Substitutions in a nanobody against translation initiation factor IF-2 subunit beta

The target was translation initiation factor IF-2 subunit beta from Thermoprotei: MGDKDIFDYNVLLERLYESLPKKRVTETIEIPTLNIAHIGLQTQIRNFKEICDIIRREPRICMRFFLKELAARGTIDDSGIFTIYSRVSAQTLNALFRRFLMTYVRCSTCGSLHTVLIRQGKVWVIKCLACGAESPVKPI

The starting nanobody, numbered sequentially rather than by an antibody scheme, was: DVQLVESGGGLVQPGGSLRLSCAASESITNSHTMAWYRQGPGEQRELVAVIYPYDLTNYADSVKGRFTISRDNAKNMVYLLMSNLRPEDTAVYYCNRLRGGPWGQGTQVTVSS

Predicted starting complex, target first:
């Protein structure tokens, strides 16, 4: 693992974003609601990869946040469905996702959700593509 | 198609307050990002405030601290509480989904002494 892995996805997004006109207005993205299904004693977020892609976060990082907060196990399959091996209410999942957005996605300086997460070993930084601010965050 | 009807505009003195309302004809406010836009005389329509499905909000810099967007999903309503109004807030205000379809007629807000 290491610093070279951040060169792949987030760096490519940053290069694409820099080719766009820059404005200091609020830049917004459409964030869909979590598509939650309960199957027996398991809980699925069926649009998980889609949501992670929209907020420019690796699905495994998002999954790690949820599983750590829930003290649970789970996996992401090839279709992008996140399965949690316990029964978790939609209310709990929505609250955790809100906390993930506030902590690991939203720029603390300007409030934009147009951000990327840069990981350099034990140092994690949110870089805002709207205002350029960089803010350290605690690794998951 | 969903119809969105804006209301609550009017004439107000600088420093005053207004609450704008947006009624949706269908239940879309709890599943979509909703927004208020405004268009002043001779200007392009601009995004003013946004509310996400998880009730995260964001605002244009010109209105931060003065405007508050909110929603009541049971009533299919979105609101914009405007306080400490200034003459430059004069505009027709529109609500819509963030990337929604046709615009309604809007509601006129005029801030003048």
């Amino acid at each position: 693992m290491g610093d070279k892995d951040i060169f792949d996805y987030n760096v490519l997004l940053e290069r694409l974003y820099e080719s766009l006109p820059k404005k200091r207005v609020t830049e917004t993205i459409e964030i869909p609601t979590l598509n939650i299904a309960h199957i027996g004693l398991q809980t699925q977020i069926r649009n998980f990869k889609e949501i992670c892609d929209i907020i420019r976060r690796e699905p495994r990082i998002c999954m790690r946040f949820f599983l750590k907060e829930l003290a649970a196990r789970g996996t992401i399959d090839d279709s992008g469905i996140f399965t949690i091996y316990s029964r978790v209410s939609a209310q709990t999942l929505n609250a955790l996702f809100r906390r993930f957005l506030m902590t690991y996605v939203r720029c603390s300086t300007c409030g934009s959700l147009h951000t990327v997460l840069i990981r350099q070993g034990k140092v994690w930084v949110i870089k805002c593509l709207a205002c350029g601010a960089e803010s350290p965050v605690k690794p998951i | 198609d969903v119809q969105l009807v804006e209301s609550g505009g009017g004439l107000v003195q600088p420093g005053g307050s207004l609450r704008l309302s947006c009624a949706a004809s269908e239940s879309i406010t709890n599943s979509h990002t909703m927004a208020w836009y405004r268009q002043g005389p001779g200007e392009q329509r601009e995004l003013v405030a946004v509310i996400y499905p998880y009730d995260l909000t964001n605002y244009a810099d010109s209105v931060k601290g003065r405007f508050t967007i909110s929603r009541d999903n049971a009533k299919n309503m979105v609101y914009l509480l405007m306080s400490n109004l200034r003459p430059e807030d004069t505009a027709v205000y529109y609500c819509n989904r963030l990337r929604g379809g046709p615009w309604g007629q809007g509601t006129q807000v005029t801030v003048s002494s």

All structures and effects on binding were computed rather than measured, and may be mistaken.

The first candidate carried Y52L in CDR2 and was expected to be a weaker binder than the starting design. The tyrosine had rested against the target's hydrophobic I31 and L113. Leucine is also nonpolar but lacks the broad ring. The variant could not be placed reliably on the target, so its contacts were unknown, and the starting design was retained.

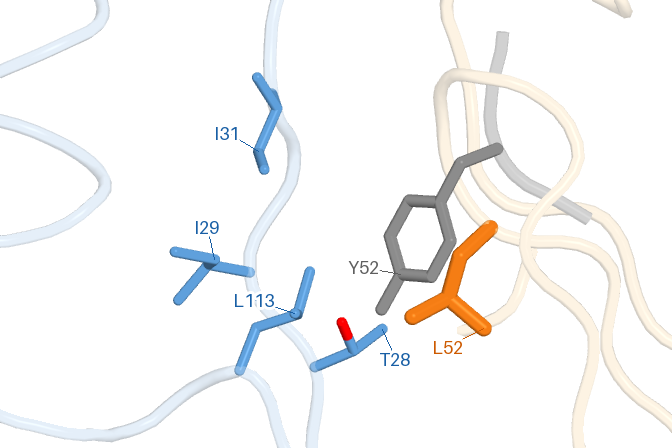
Y52L beside target T28, I29, I31 and L113, with the old side chain in gray, the new one in orange and target residues in blue. The close-ups each come from a single predicted structure, whose polar contacts are dashed; the discussion ignores those that don't recur across predictions.

The substitution L98G, in CDR3, was favored by the calculation. Leucine had lain against target T28 and I29, whereas glycine hydrogen-bonded to T28 through its backbone. The nanobody shifted, its H32 gaining a hydrogen bond to target E30 and its Y52 reaching target I29. Removing the side chain may have let the main chain approach this target loop more closely. This candidate became the best design so far.

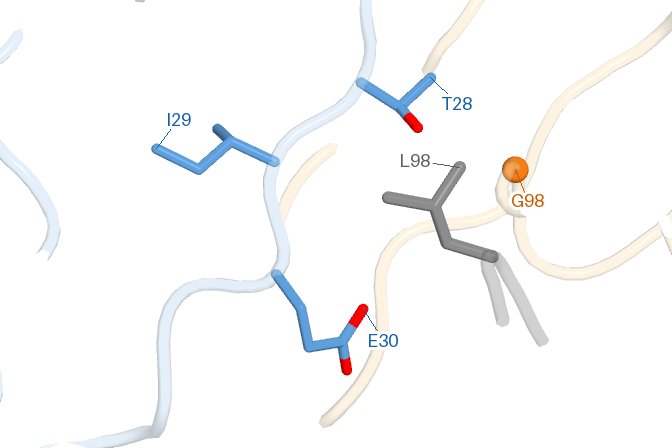
L98G with target T28, I29 and E30.

Y52L was then made with G98 in place, and the result was expected to be a far stronger binder. Tyrosine had touched target I29 and L113; leucine met E27 and L113 as the pose moved again. Binder S31 formed a backbone-to-backbone hydrogen bond with target I31 and leaned on P32, while binder P53 met target I29. The hydrogen bonds from binder H32 and T33 to target E30 were lost, as was the contact of binder V50 with target T28. The same substitution had been disfavored alongside L98, which suggested that leucine suited an arrangement made accessible by the glycine. Both were carried forward.

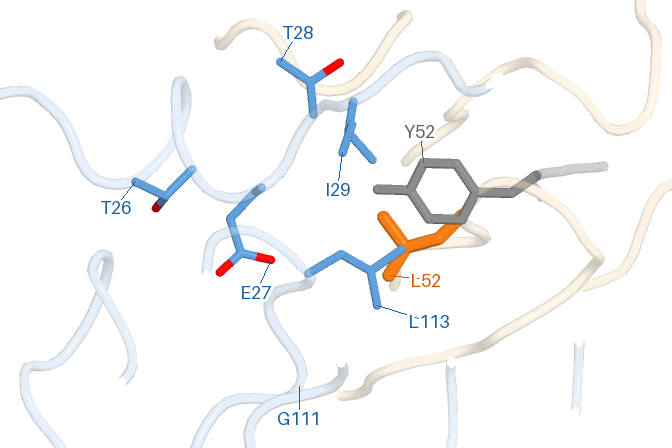
Y52L among target T26, E27, T28, I29, G111 and L113.

S31G, in CDR1, left predicted binding about the same. Glycine preserved the backbone hydrogen bond with target I31, an interaction that needs no side chain. Contact with target P32 disappeared, while binder H32 came to rest against target E30. The serine side chain appeared dispensable, but the best design so far stayed unchanged.

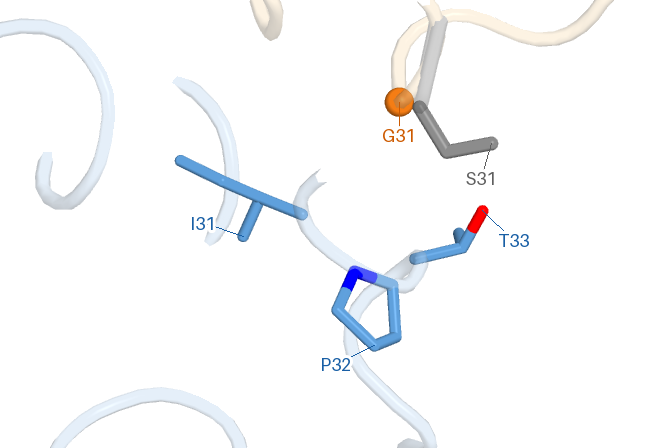
S31G next to target I31, P32 and T33.

The calculation favored the next candidate, S31G/T33S/L56I/G100L. In CDR1, G31 kept its backbone bond. S33, like the threonine before it, touched target T28 and hydrogen-bonded to the backbone of I29, and it added a bond from its own backbone to target E30. In CDR2, I56 retained the leucine's hydrophobic contacts with target L101 and M102 but no longer reached R106. In CDR3, where G100 had lacked a steady partner, leucine lay against target R24, whose long side chain offers some nonpolar surface.

Elsewhere, framework Y37 gained a hydrogen bond to target E27, and binder L52 met target T28. Binder Y54 gained contact with target N94 while leaving I31 and the backbone of P32, and binder P53 parted from target E30. No single substitution could be credited, although S31G alone had made little difference. All four passed into the best design so far.

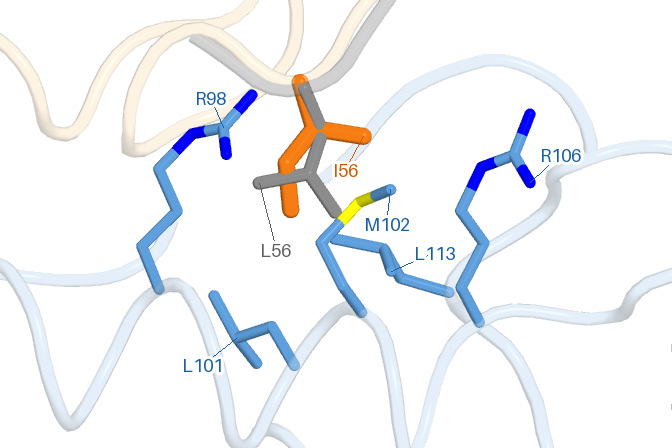
L56I with target R98, L101, M102, R106 and L113.

With R97D in CDR3, the nanobody was expected to be a weaker binder. Arginine had formed a salt bridge with target E30, whereas aspartate made only a backbone hydrogen bond to target R24. Target E27 also lost its hydrogen bond from binder Y37 and its salt bridge with binder R99. A negative charge probably suited this acidic loop poorly, and arginine was kept.

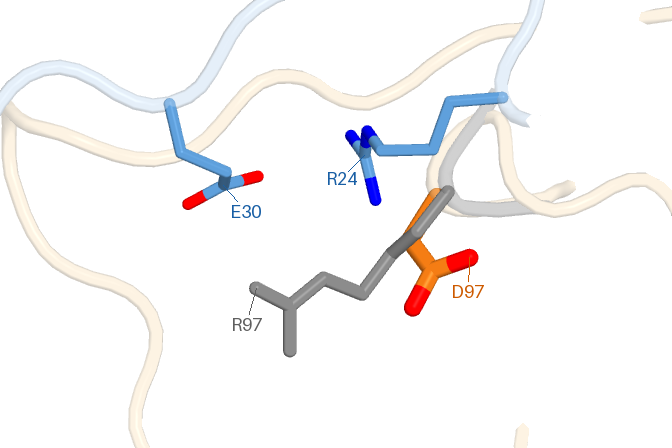
R97D with target R24 and E30.

S33N/Y54S/D55M/T57L, spanning CDR1 and CDR2, was strongly disfavored. Binder S33 had held the target loop from T28 to E30. Binder Y54 had lain against target N94, F97, R98 and L101, with hydrogen bonds to the L34 backbone and, from its own backbone, to R98. Binder D55 and T57 had only grazed target R98 and R106, respectively. No dependable pose emerged, and the candidate was dropped. Losing the aromatic ring was a plausible cause, though the substitutions could not be separated.

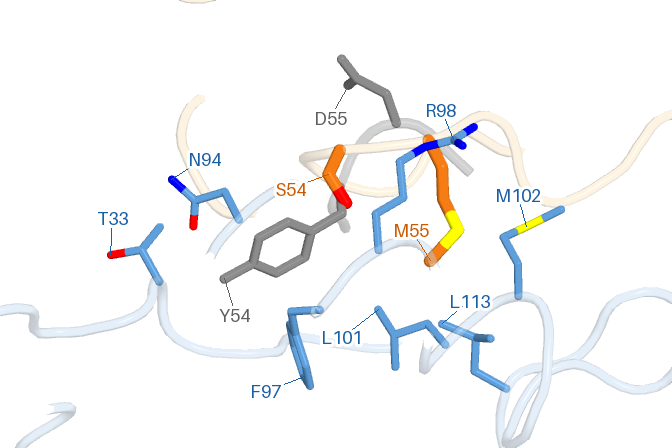
Y54S and D55M near target T33, N94, F97, R98, L101, M102 and L113.

The CDR2 substitution P53F was expected to give a much weaker binder. Proline had fitted against target I29 and I31, offering a compact nonpolar surface while restricting the backbone of its own loop. Phenylalanine may have been too bulky, or may have loosened the turn leading into binder Y54. The modelled complex was too uncertain to distinguish these explanations, and proline remained.

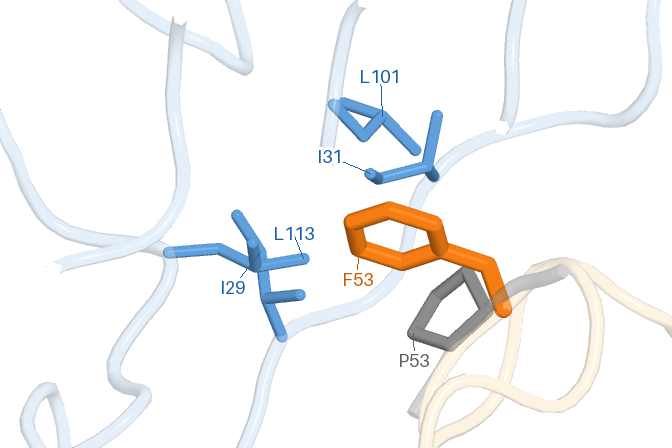
P53F beside target I29, I31, L101 and L113.

I56T, farther along CDR2, was heavily disfavored by the calculation. Isoleucine had covered L101 and M102 on the target helix. Threonine is similarly branched, but it is shorter and carries a hydroxyl, for which those hydrophobic side chains would be poor partners. That explanation remained an inference, since the variant had no well-defined position on the target. Isoleucine was retained.

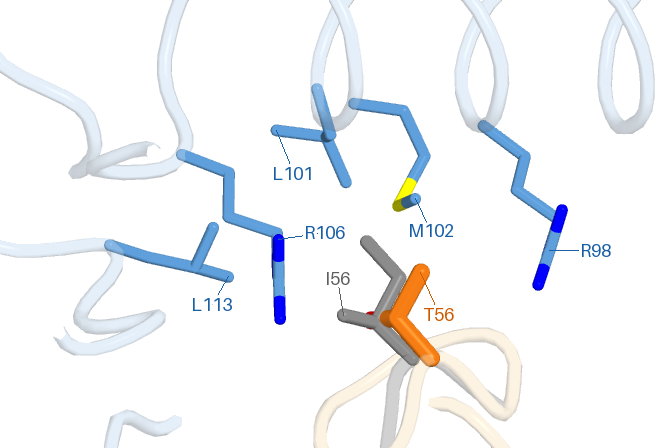
I56T near target R98, L101, M102, R106 and L113.

A candidate with changes in all three CDRs, G31E/V50K/N58L/G98R, was expected to be a far weaker binder. Binder G31 had paired with the backbone of target I31, and binder N58 had hydrogen-bonded to target R106 and the G111 backbone. Binder V50 had merely brushed target E27 and T28, as binder G98 had brushed R24 and T28. The new contacts could not be established. Leucine cannot reproduce an amide's hydrogen bonds, and the long charged side chains may have crowded the interface, but the cause was not isolated. None was kept.

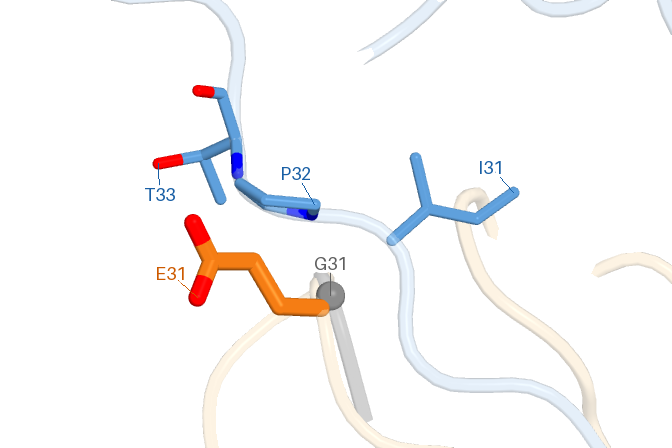
G31E with target I31, P32 and T33.

G98L restored the starting residue in CDR3 and was strongly disfavored. Where glycine had made only glancing contact, leucine pressed against target T28, and binder Y54 regained its contacts with target I31 and the P32 backbone. However, binder S33 lost its backbone bond to target E30, and framework Y37 and L47 both left target E27. As with the earlier L98G, the comparison suggested that bulk here bought a local contact at the expense of the wider fit. Glycine stayed.

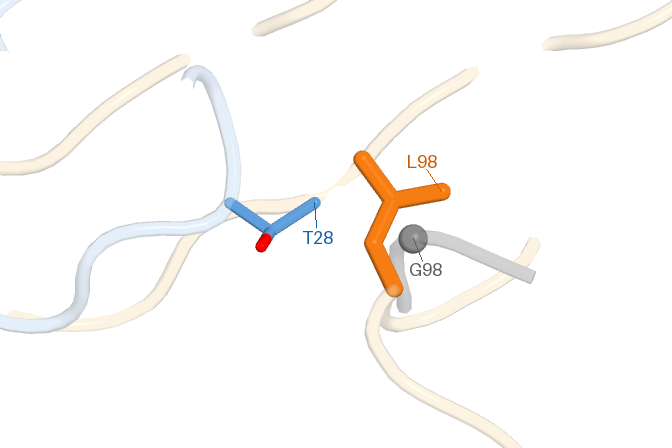
G98L beside target T28.

With Y54E in CDR2, a much weaker binder was expected. The tyrosine had spanned the target helix from N94 to L101 while hydrogen-bonding to the backbone of target L34. Glutamate might in principle pair with target R98, but no credible pose supported that idea. A charge probably could not replace a ring lying against target F97 and L101, and the substitution was discarded.

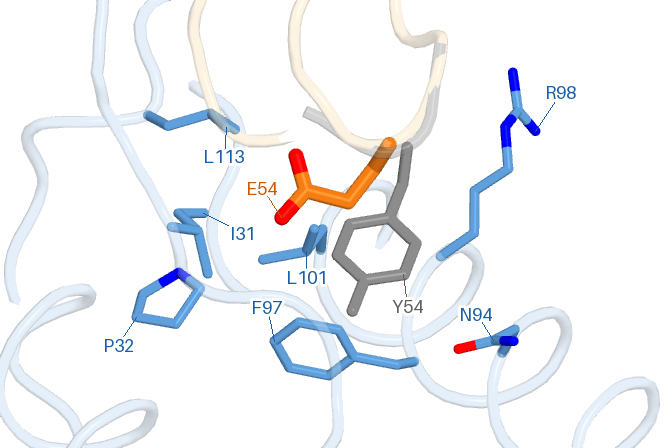
Y54E among target I31, P32, N94, F97, R98, L101 and L113.

L52G, also in CDR2, was disfavored by a wide margin. Leucine had bridged target T28 and L113, whereas glycine made no lasting contact. Binder P53 reached L113 instead, and binder N30 gained a hydrogen bond to target T33, but binder S33 lost its backbone bond to target E30. A nonpolar side chain seemed necessary to fill the space between the two target loops, and leucine was kept.

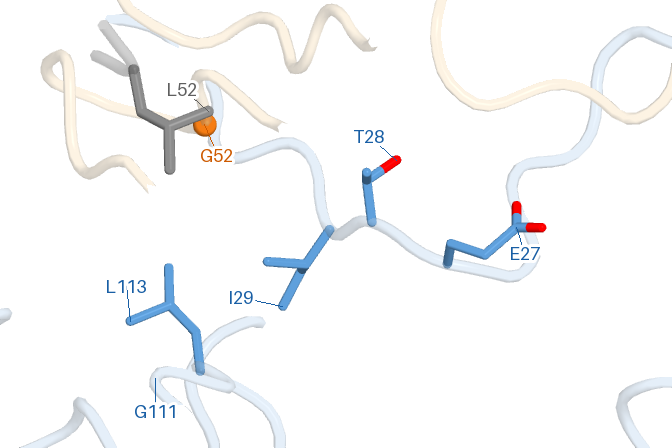
L52G with target E27, T28, I29, G111 and L113.

The combination G31E/V50I/D55N/T57R was expected to be a far weaker binder and was not carried forward. Of the replaced residues, only G31 in CDR1 had made a firm contact, its backbone bond with target I31; the three in CDR2 had touched the target lightly. No reliable arrangement was found, so contacts could not explain the result. G31E had now appeared in two strongly disfavored candidates, but never on its own.

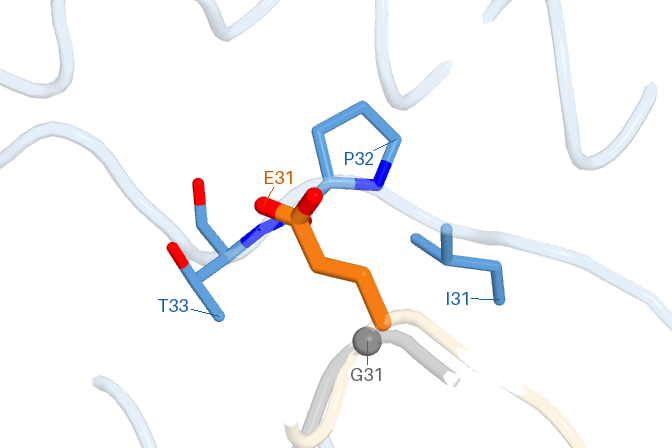
G31E next to target I31, P32 and T33.

The CDR2 substitution N58Y was strongly disfavored by the calculation. Asparagine had nestled against target G111, hydrogen-bonding to its backbone and to target R106. The placement of the variant was unresolved. Although tyrosine can also form hydrogen bonds, its hydroxyl sits at the end of a large ring and probably could not reproduce the geometry of the short amide. Asparagine was retained.

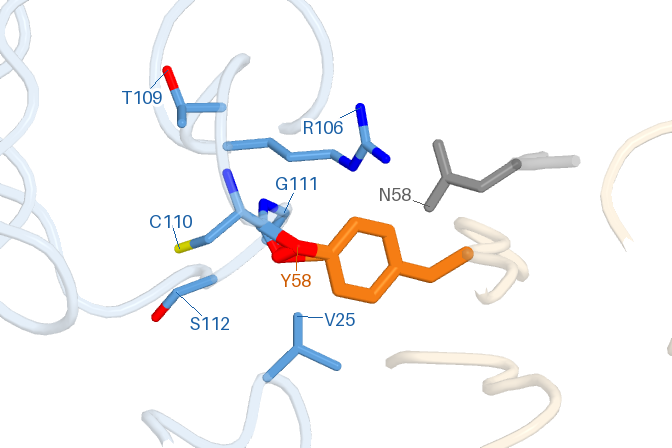
N58Y near target V25, R106, T109, C110, G111 and S112.

The best design overall was the fifth candidate, which carried S31G/T33S/Y52L/L56I/L98G/G100L and was expected to be a far stronger binder than the starting nanobody. Its interface was predicted with confidence, and its sequence was: DVQLVESGGGLVQPGGSLRLSCAASESITNGHSMAWYRQGPGEQRELVAVILPYDITNYADSVKGRFTISRDNAKNMVYLLMSNLRPEDTAVYYCNRGRLGPWGQGTQVTVSS

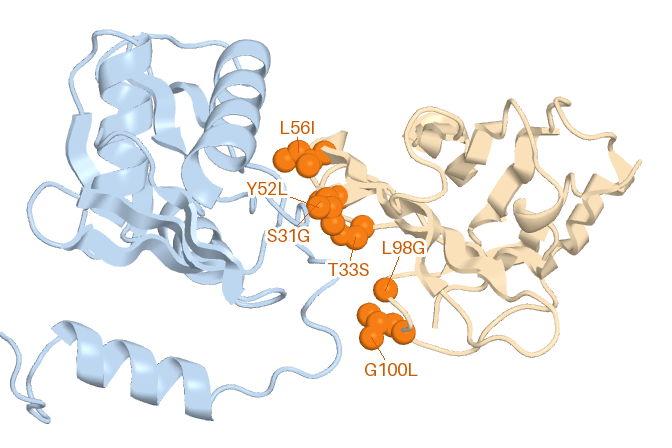
The final complex, with the target in pale blue, the binder in pale orange and the side chains that differ from the start as orange spheres.

Against this target, the predictions favored a largely nonpolar CDR2 surface. It comprised a leucine at 52 between target T28 and L113, a compact proline at 53 against target I29 and I31, a tyrosine at 54 along the target helix, and an aliphatic residue at 56 over target L101 and M102. Beside these, a short amide at 58 served target R106 and the G111 backbone.

Along the target loop from R24 to I31, the favored design used backbone hydrogen bonds and complementary charge. Small residues at binder positions 31 and 33 supplied the former, while binder R97 and R99 paired with target E30 and E27. Framework Y37 and L47 also met E27, and binder L100 met target R24, though those positions and R99 were never tested individually. Glycine at binder position 98 appeared to leave room for this fit, and leucine at 52 was favored only in its presence. The predictions argued against bulky residues at binder positions 53, 58 and 98, acidic residues at 54 and 97, a small polar residue at 56, and removal of the side chain at 52.